The binder covers a mostly helical surface of ribonuclease P protein component 2 from a Nanoarchaeota archaeon. Phenylalanine, methionine and leucine form a nonpolar patch there, with charged side chains around it and a polar strand along one edge. Every structure and effect described here is predicted, and none rests on a measurement.

Target sequence: MKPVIPSLREKKRYLVFEIKSNTSFKQQSAEKAVTEEILKFIGTLGYSKAGVIFLKDNYKNNKGILRVGNKHVDEIKMALGLIKQIEKKNVQVNTIYVSGILNKAKKYLKED

Starting binder: GDEEKEKIKRIRKLMKEREEELVSKIDEDDRRKLREIFEFFKVLPENNFFHRLNVLIPYLKKQSKSYREFIKEIEEIL

The two are predicted to dock like this:
């Protein structure tokens, strides 16, 4: 069995985003808006290379978690920042935390 | 404040003046991204502007050395 060379394996990061709005959005709406904007910004190949995964079970209080490749964090932050509306309501989507450890990221889902 | 509004005006002007130069120095796939970003900043509400700018600067630094002078000019306005 050939070992994978460490430089070829990209570490993953858990990015916590917050949707700032007077409206609470269901997980499915947030996932749709987030994944559609990322796909629009970086394209299908870029989306695959970034290894984007929306963690469906880790969404509450208008906050969610994306798992992304560590080399792509700033690119995903930029894409999230371009989101103008969810369900035709004005929003601001902010990245509030990034960690290599999921349990640390989960702590940022709680209400402020 | 009036100081923040003036900084926003100066940064928007800089983006407008530099857009074509920057586009000419980067790969075609990145040209679309830069134009989309600059279009977004044209209409970005003032209470969002600096937060989004703080996301933009690290992104550009990582994308290409071609942005160095542009980023320095932004930082001098800030």
């Amino acid at each position: 069995m050939k070992p994978v060379i460490p430089s070829l394996r990209e570490k993953k990061r858990y990015l916590v985003f917050e949707i700032k709005s007077n409206t609470s959005f269901k997980q499915q709406s947030a996932e749709k808006a987030v994944t559609e904007e990322i796909l629009k910004f970086i394209g299908t190949l870029g989306y695959s290379k970034a290894g984007v995964i929306f963690l469906k079970d880790n969404y509450k209080n208008n906050k969610g978690i994306l798992r992304v490749g560590n080399k792509h964090v700033d690119e995903i932050k930029m894409a999230l920042g371009l989101i103008k509306q969810i369900e035709k309501k004005n929003v601001q989507v902010n990245t509030i935390y990034v960690s290599g450890i999921l349990n640390k990221a989960k702590k940022y889902l709680k209400e402020d | 404040g009036d100081e923040e509004k003036e900084k926003i005006k100066r940064i928007r002007k800089l983006m407008k003046e530099r857009e074509e130069e920057l586009v000419s120095k980067i790969d075609e796939d990145d040209r679309r991204k830069l134009r989309e970003i600059f279009e977004f900043f044209k209409v970005l509400p003032e209470n969002n502007f600096f937060h989004r700018l703080n996301v933009l600067i690290p992104y550009l630094k990582k994308q290409s050395k071609s942005y160095r002078e542009f980023i320095k000019e932004i930082e001098e306005i800030l």

The binder's second helix places Ile37 against target Phe41 and Met78, while its third brings Val55, Leu56 and Tyr59 around the same methionine. At the rim, binder Lys33 and Glu36 pair with target Glu75 and Lys40, and the loop between the helices approaches target Gln92. Each variant is made from and compared with the reference, the best design so far, which at first is the starting binder.

## Variant 1: Y59E

For Y59E, the predicted result is a large loss of binding relative to the reference. Binder Tyr59 lies against target Phe41, Glu75 and Met78, whereas the variant cannot be placed reliably on the target. Glutamate probably fails to cover the nonpolar patch and brings a negative charge toward Glu75. The edit is dropped.

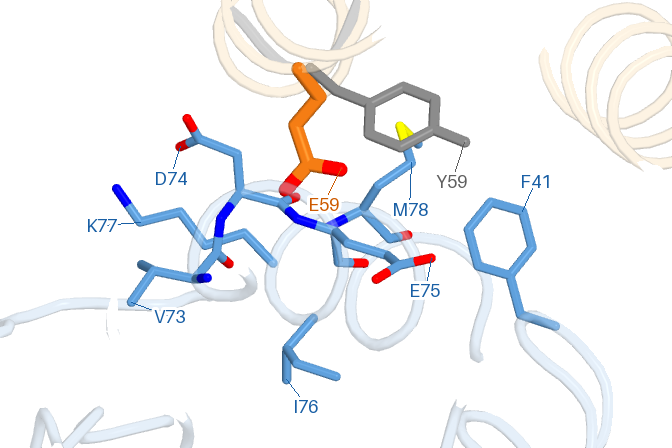
Y59E is laid onto the earlier pose, with the old side chain gray, the new one orange, and target residues including Phe41, Glu75 and Met78 blue. Dashes in these pictures mark polar contacts in a single prediction; the discussion ignores those that don't recur across predictions.

## Variant 2: F40A

Following F40A, predicted binding is enhanced. Binder Phe40 rests on target Gly81, Leu82 and Lys84, while alanine only grazes Leu82. Less contact is thus favored here, perhaps because the large ring hinders the seating of the rest of the helix. This variant becomes the reference.

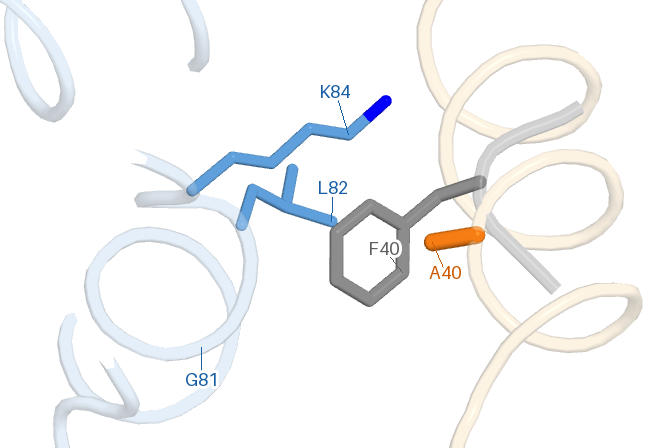
F40A is shown beside target Gly81, Leu82 and Lys84.

## Variant 3: I37V+V55L

The I37V+V55L variant is likely to bind far less avidly than the reference. Binder Ile37 contacts target Phe41 and Met78, and binder Val55 contacts target Lys77 and Met78. With one shortened and the other lengthened, no dependable binding arrangement emerges. The fit around Met78 may be sensitive to shape, although either edit could be responsible. Neither is kept.

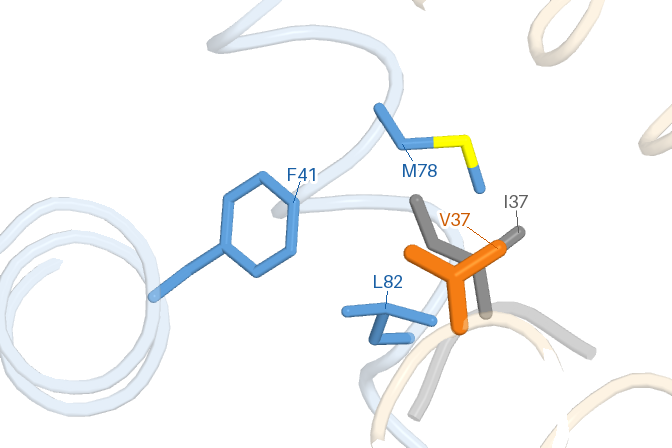
I37V is shown with target Phe41, Met78 and Leu82.

## Variant 4: L44E+R52M

L44E+R52M brings a gain in predicted affinity. In the binder's loop, Leu44 has no lasting partner, but Glu44 forms a salt bridge with target Lys84. In the third helix, Met52 keeps the arginine's contact with target Gly81 and gives up its hydrogen bonds to target Asn94 and the Val93 backbone.

Nearby, binder Asn47 replaces Asn48 in hydrogen bonding to target Gln92, binder His51 regains a bond to Asn94 seen in the starting design, and binder Tyr59 loses a contact with target Asp74. The new charge pair is a plausible source of the gain, but the edits are not tested separately. Both enter the reference alongside F40A.

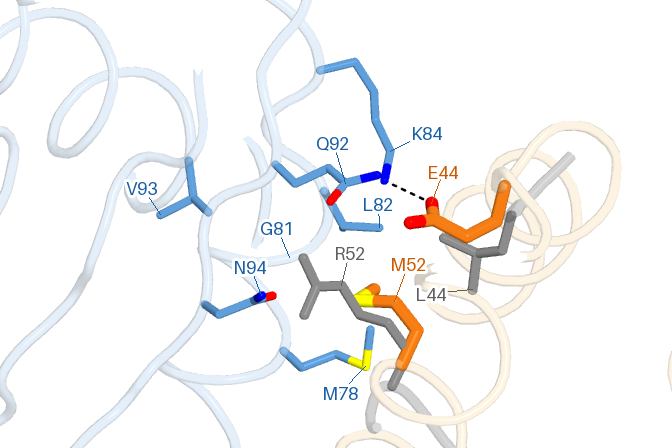
L44E+R52M is shown with target Gly81, Lys84, Gln92, Val93 and Asn94.

## Variant 5: P45S+N48G

P45S+N48G is likely a setback. Binder position 45 only brushes target Gln92 as either proline or serine, and Gly48 loses most of the asparagine's contact with that glutamine. The hydrogen bonds from binder Asn47 and His51 disappear, as does the Lys33 salt bridge. Removing proline and adding glycine both free the backbone, so a looser loop may be the cause. The reference stands.

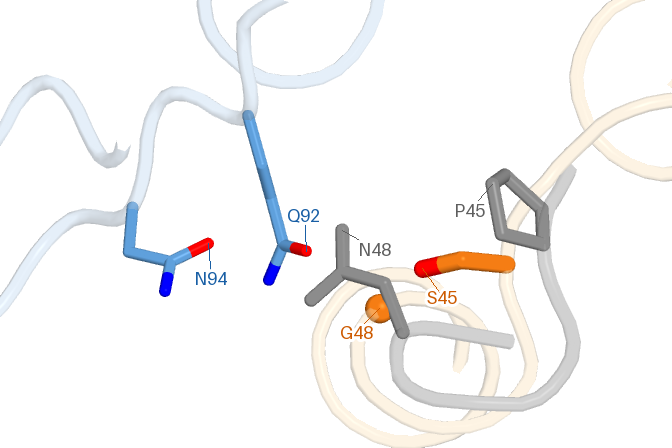
P45S+N48G is shown near target Gln92 and Asn94.

## Variant 6: N47D+M52R

Computed binding for N47D+M52R shows a large loss against the reference. Binder Asn47 hydrogen bonds to target Gln92 and binder Met52 lies on target Gly81, but the variant's placement is too uncertain to assign new contacts. Arginine is accommodated at 52 in the starting binder, so suspicion falls on the new loop charge or on the combination. Both edits are discarded.

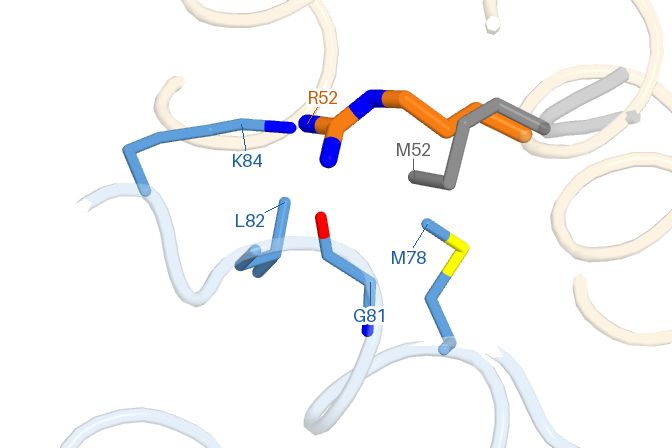
M52R is laid onto the earlier pose beside target Met78, Gly81, Leu82 and Lys84.

## Variant 7: E36N+M52Q

Following E36N+M52Q, modelled binding is sharply reduced. Binder Glu36, despite sitting near the like-charged target Glu37, pairs with target Lys40 and leans on Leu82. The shorter, neutral asparagine scarcely reaches either partner. Binder Gln52 trades contact with target Gly81 for a hydrogen bond to target Asn94, which binder His51 no longer bonds. The missing salt bridge may account for much of the loss, and neither edit is retained.

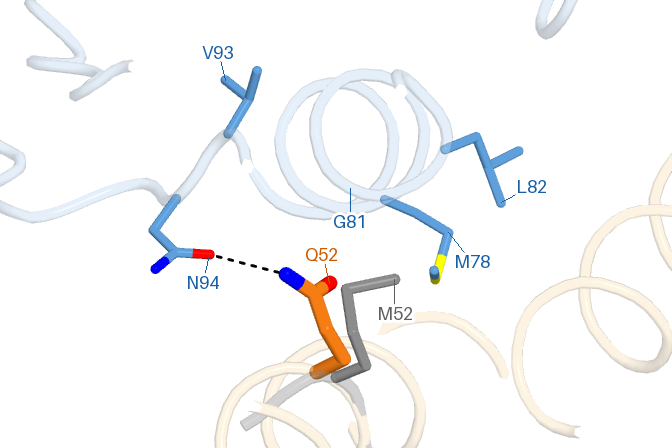
M52Q is shown with target Met78, Gly81, Leu82, Val93 and Asn94.

## Variant 8: E44K+L56M

The E44K+L56M variant is expected to bind much less avidly than the reference. It has no trustworthy pose, so only the old contacts offer clues. Binder Lys44 would put a positive charge where glutamate pairs with target Lys84, and binder Met56 would reshape the leucine's contact with target Met78. Repulsion is a reasonable explanation, though altered packing may contribute. The reference is unchanged.

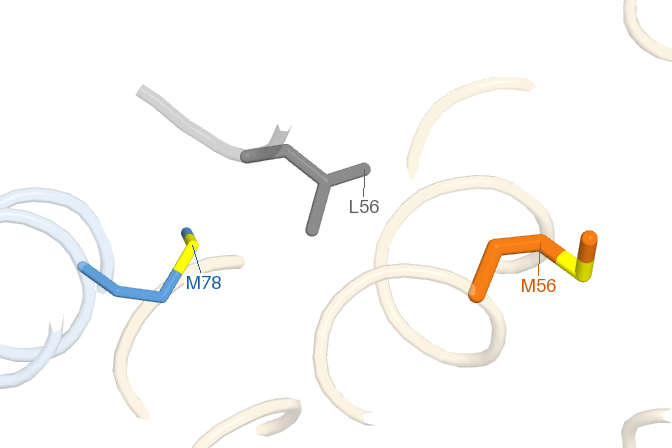
L56M is laid onto the earlier pose next to target Met78.

## Variant 9: E44D+N47R

E44D+N47R leads to a loss of predicted affinity. Binder Asp44 preserves the salt bridge to target Lys84. Binder Arg47 finds no steady partner, and the hydrogen bond to target Gln92 passes to binder Asn48. Similar contacts therefore survive, possibly with poorer geometry because the acid is shorter. The edits are set aside.

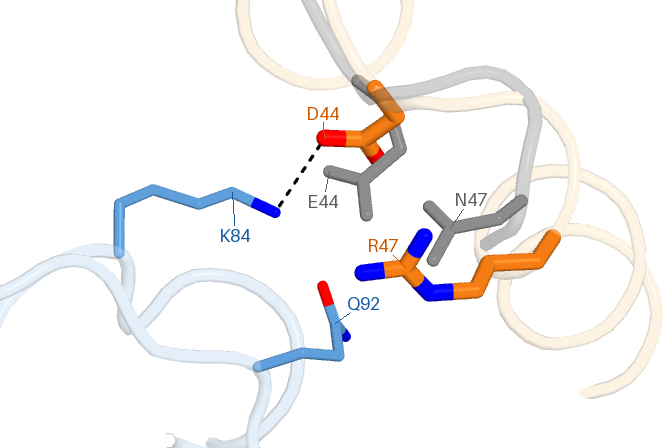
E44D+N47R is shown with target Lys84 and Gln92.

## Variant 10: P58A+K61R

P58A+K61R is likely a wash. Binder position 58 just skims target Asp74 before and after, and neither lysine nor arginine at 61 engages the target consistently. Such peripheral positions appear to tolerate mild changes. With nothing gained, the reference stays.

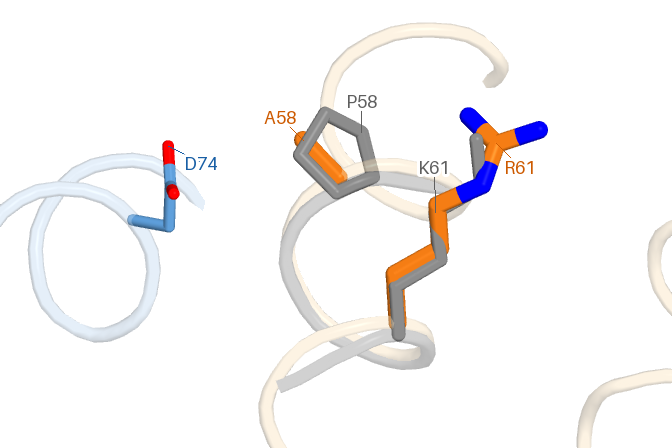
P58A+K61R is shown with target Asp74.

## Variant 11: L56A

For L56A, the predicted result is weaker binding than the reference. Alanine still touches target Met78, as leucine does, while binder Met52 gains contact with target Met78 and Leu82, and binder Pro58 with target Asp74. These adjustments apparently do not replace the leucine's buried volume, so a longer list of contacts need not mean a better fit. Leu56 is retained.

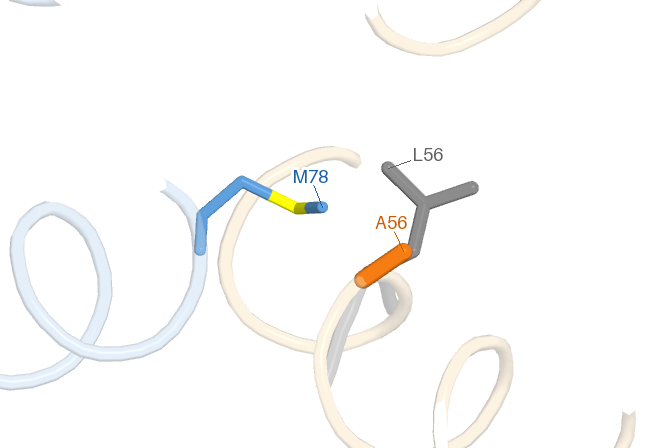
L56A is shown against target Met78.

## Variant 12: R32Y+N48T

Following R32Y+N48T, computed binding is reduced. Binder Arg32 hydrogen bonds to the backbone of target Lys40 and Phe41. Tyrosine keeps the bond to Phe41 and packs against it, but lets go of Lys40. Binder Thr48 maintains contact with target Gln92, although the neighboring Asn47 loses its hydrogen bond there. Either polar loss could matter, and neither edit goes forward.

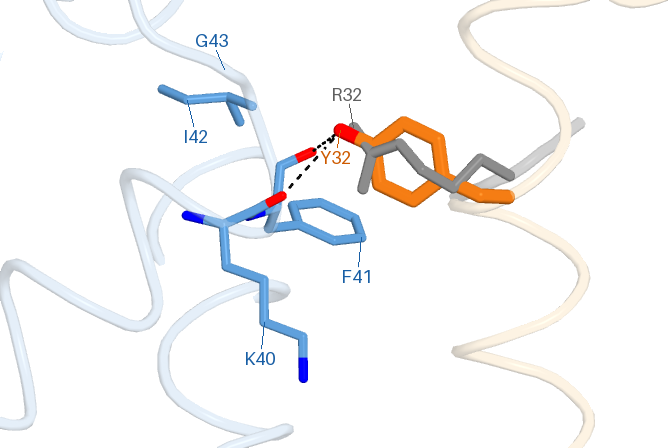
R32Y is shown beside target Lys40, Phe41, Ile42 and Gly43.

## Variant 13: H51Y+M52A

The H51Y+M52A variant is likely to bind about as well as the reference. Binder Tyr51 lies against target Asn94 as histidine does, but directs its hydrogen bond to the backbone of target Thr95. Binder Ala52 loses contact with target Gly81, and the Lys33 salt bridge to target Glu75 lapses. The tyrosine may offset these losses, or they may simply cost little. The reference is kept.

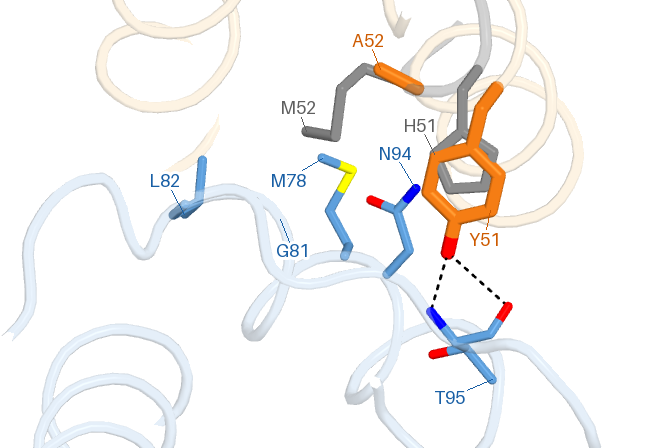
H51Y+M52A is shown with target Gly81, Asn94 and Thr95.

## Variant 14: N48Q

N48Q produces a large drop in predicted affinity. Binder Asn48 sits against target Gln92, and with glutamine no convincing complex is obtained. Because the edit keeps the amide and adds just one methylene group, the loop may depend on asparagine's size or backbone preferences. The contacts alone do not explain so large an effect. Asn48 stays.

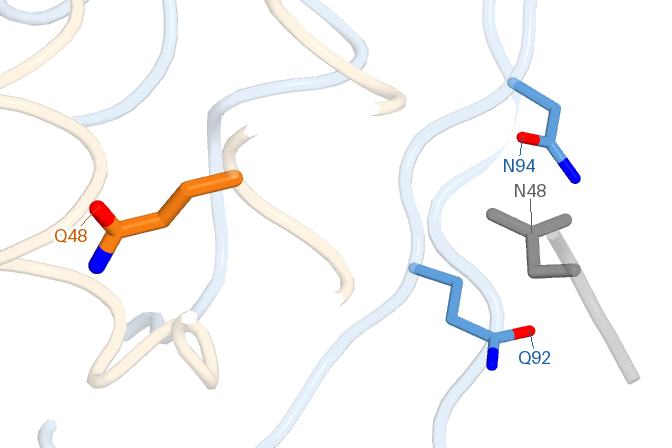
N48Q is laid onto the earlier pose near target Gln92 and Asn94.

## Variant 15: K33N+N47K

K33N+N47K is expected to make little difference. Binder Asn33 gives up the salt bridge to target Glu75, stays against target Phe41, and takes over the bond to its backbone from binder Arg32. In the binder's loop, Lys47 and Asn48 disengage from target Gln92 while Pro45 settles against it. These exchanges may roughly cancel, and the edits are not adopted.

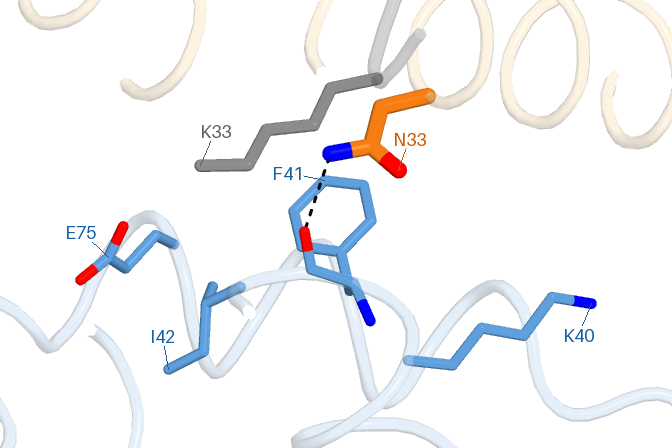
K33N is shown with target Lys40, Phe41, Ile42 and Glu75.

## Variant 16: H51Y+M52Q

Modelled binding for H51Y+M52Q is on a par with the reference. Binder Tyr51 again rests on target Asn94 and shifts its hydrogen bond to the Thr95 backbone. Binder Gln52 keeps the contact with target Gly81 and also bonds to its backbone. Tolerance of glutamine here hints that E36N is the costlier edit in E36N+M52Q, although the neighbor at 51 differs. The reference remains in place.

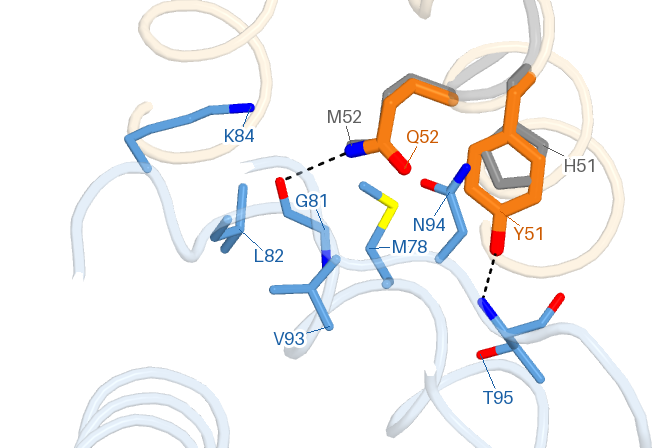
H51Y+M52Q is shown with target Gly81, Asn94 and Thr95.

## Variant 17: M52Y

Following M52Y, predicted binding is reduced. Binder Tyr52 retains the contact with target Gly81, extends onto Met78, and hydrogen bonds to the backbone of target Met78 and Leu82. Binder His51, however, loses its bond to target Asn94. The rigid ring may win its own contacts at the expense of its neighbor's alignment. Met52 is retained.

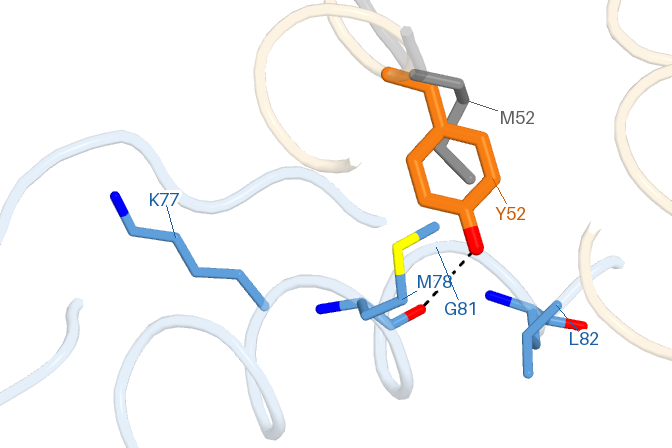
M52Y is shown beside target Lys77, Met78, Gly81 and Leu82.

## Variant 18: A40E+P58K

The A40E+P58K variant is likely to bind far less avidly than the reference. Binder Ala40 hardly reaches target Leu82 and Lys84, whereas glutamate presses on both and pairs with the lysine. Binder Lys58 replaces a glancing contact with target Asp74 by a positive charge near target Lys77. Binder Lys33 also loses its salt bridge and replaces Arg32 in bonding to the backbone of target Phe41. Repulsion at 58, renewed bulk at 40, or both may outweigh the new charge pair. Neither edit is kept.

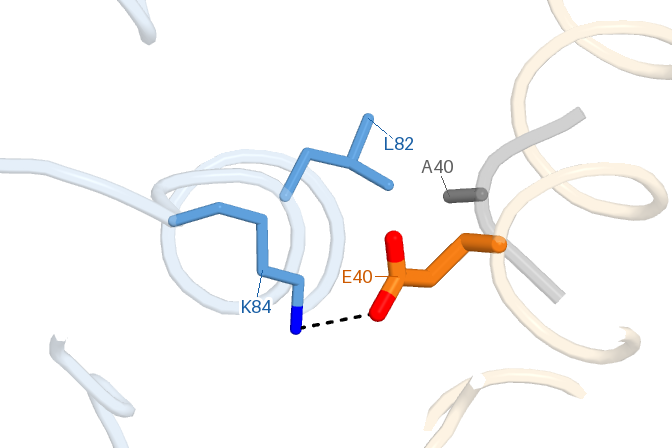
A40E is shown with target Leu82 and Lys84.

## The resulting design

The best design overall carries F40A+L44E+R52M. It is predicted to bind far better than the starting binder, and its interface is modelled with confidence.

Final binder: GDEEKEKIKRIRKLMKEREEELVSKIDEDDRRKLREIFEAFKVEPENNFFHMLNVLIPYLKKQSKSYREFIKEIEEIL

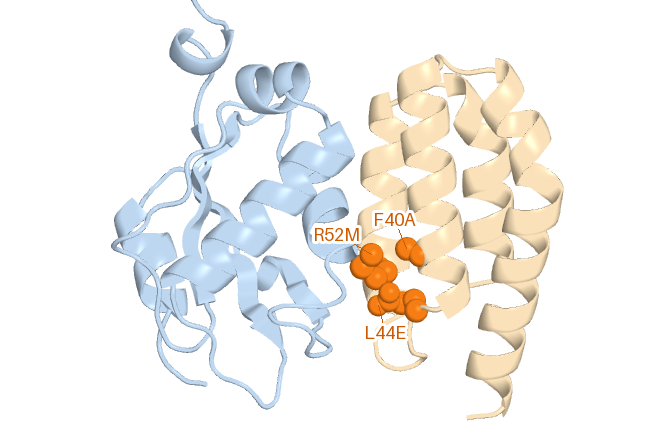
The whole final complex shows the target in pale blue and the binder in pale orange, with the side chains changed by F40A+L44E+R52M as orange spheres.

## What this target wants from a binder

The predictions favor a closely fitted nonpolar center over target Phe41 and Met78, supplied by binder Ile37, Val55, Leu56 and the aromatic Tyr59. Every variant that alters this group fares worse, although only positions 56 and 59 are edited alone. Beside it, binder position 40 does best with a small side chain.

At the rim, they favor complementary charges: binder Glu36 and Glu44 facing target Lys40 and Lys84, with binder Arg32 donating hydrogen bonds to the target backbone. Binder Lys62 also pairs with target Asp74 in the final model, an untested contact, while the salt bridge from binder Lys33 appears dispensable in some settings. Toward the target's strand, the binder does best with asparagine at 48. Its positions 51 and 52 allow more choice, since tyrosine with either alanine or glutamine matches histidine with methionine.

The predictions argue against an acid at binder position 59, a truncated side chain at 56, and large rings at 40 or 52. Less directly, because the evidence comes from paired edits, they also disfavor a more flexible loop and positive charges facing target Lys77 or Lys84.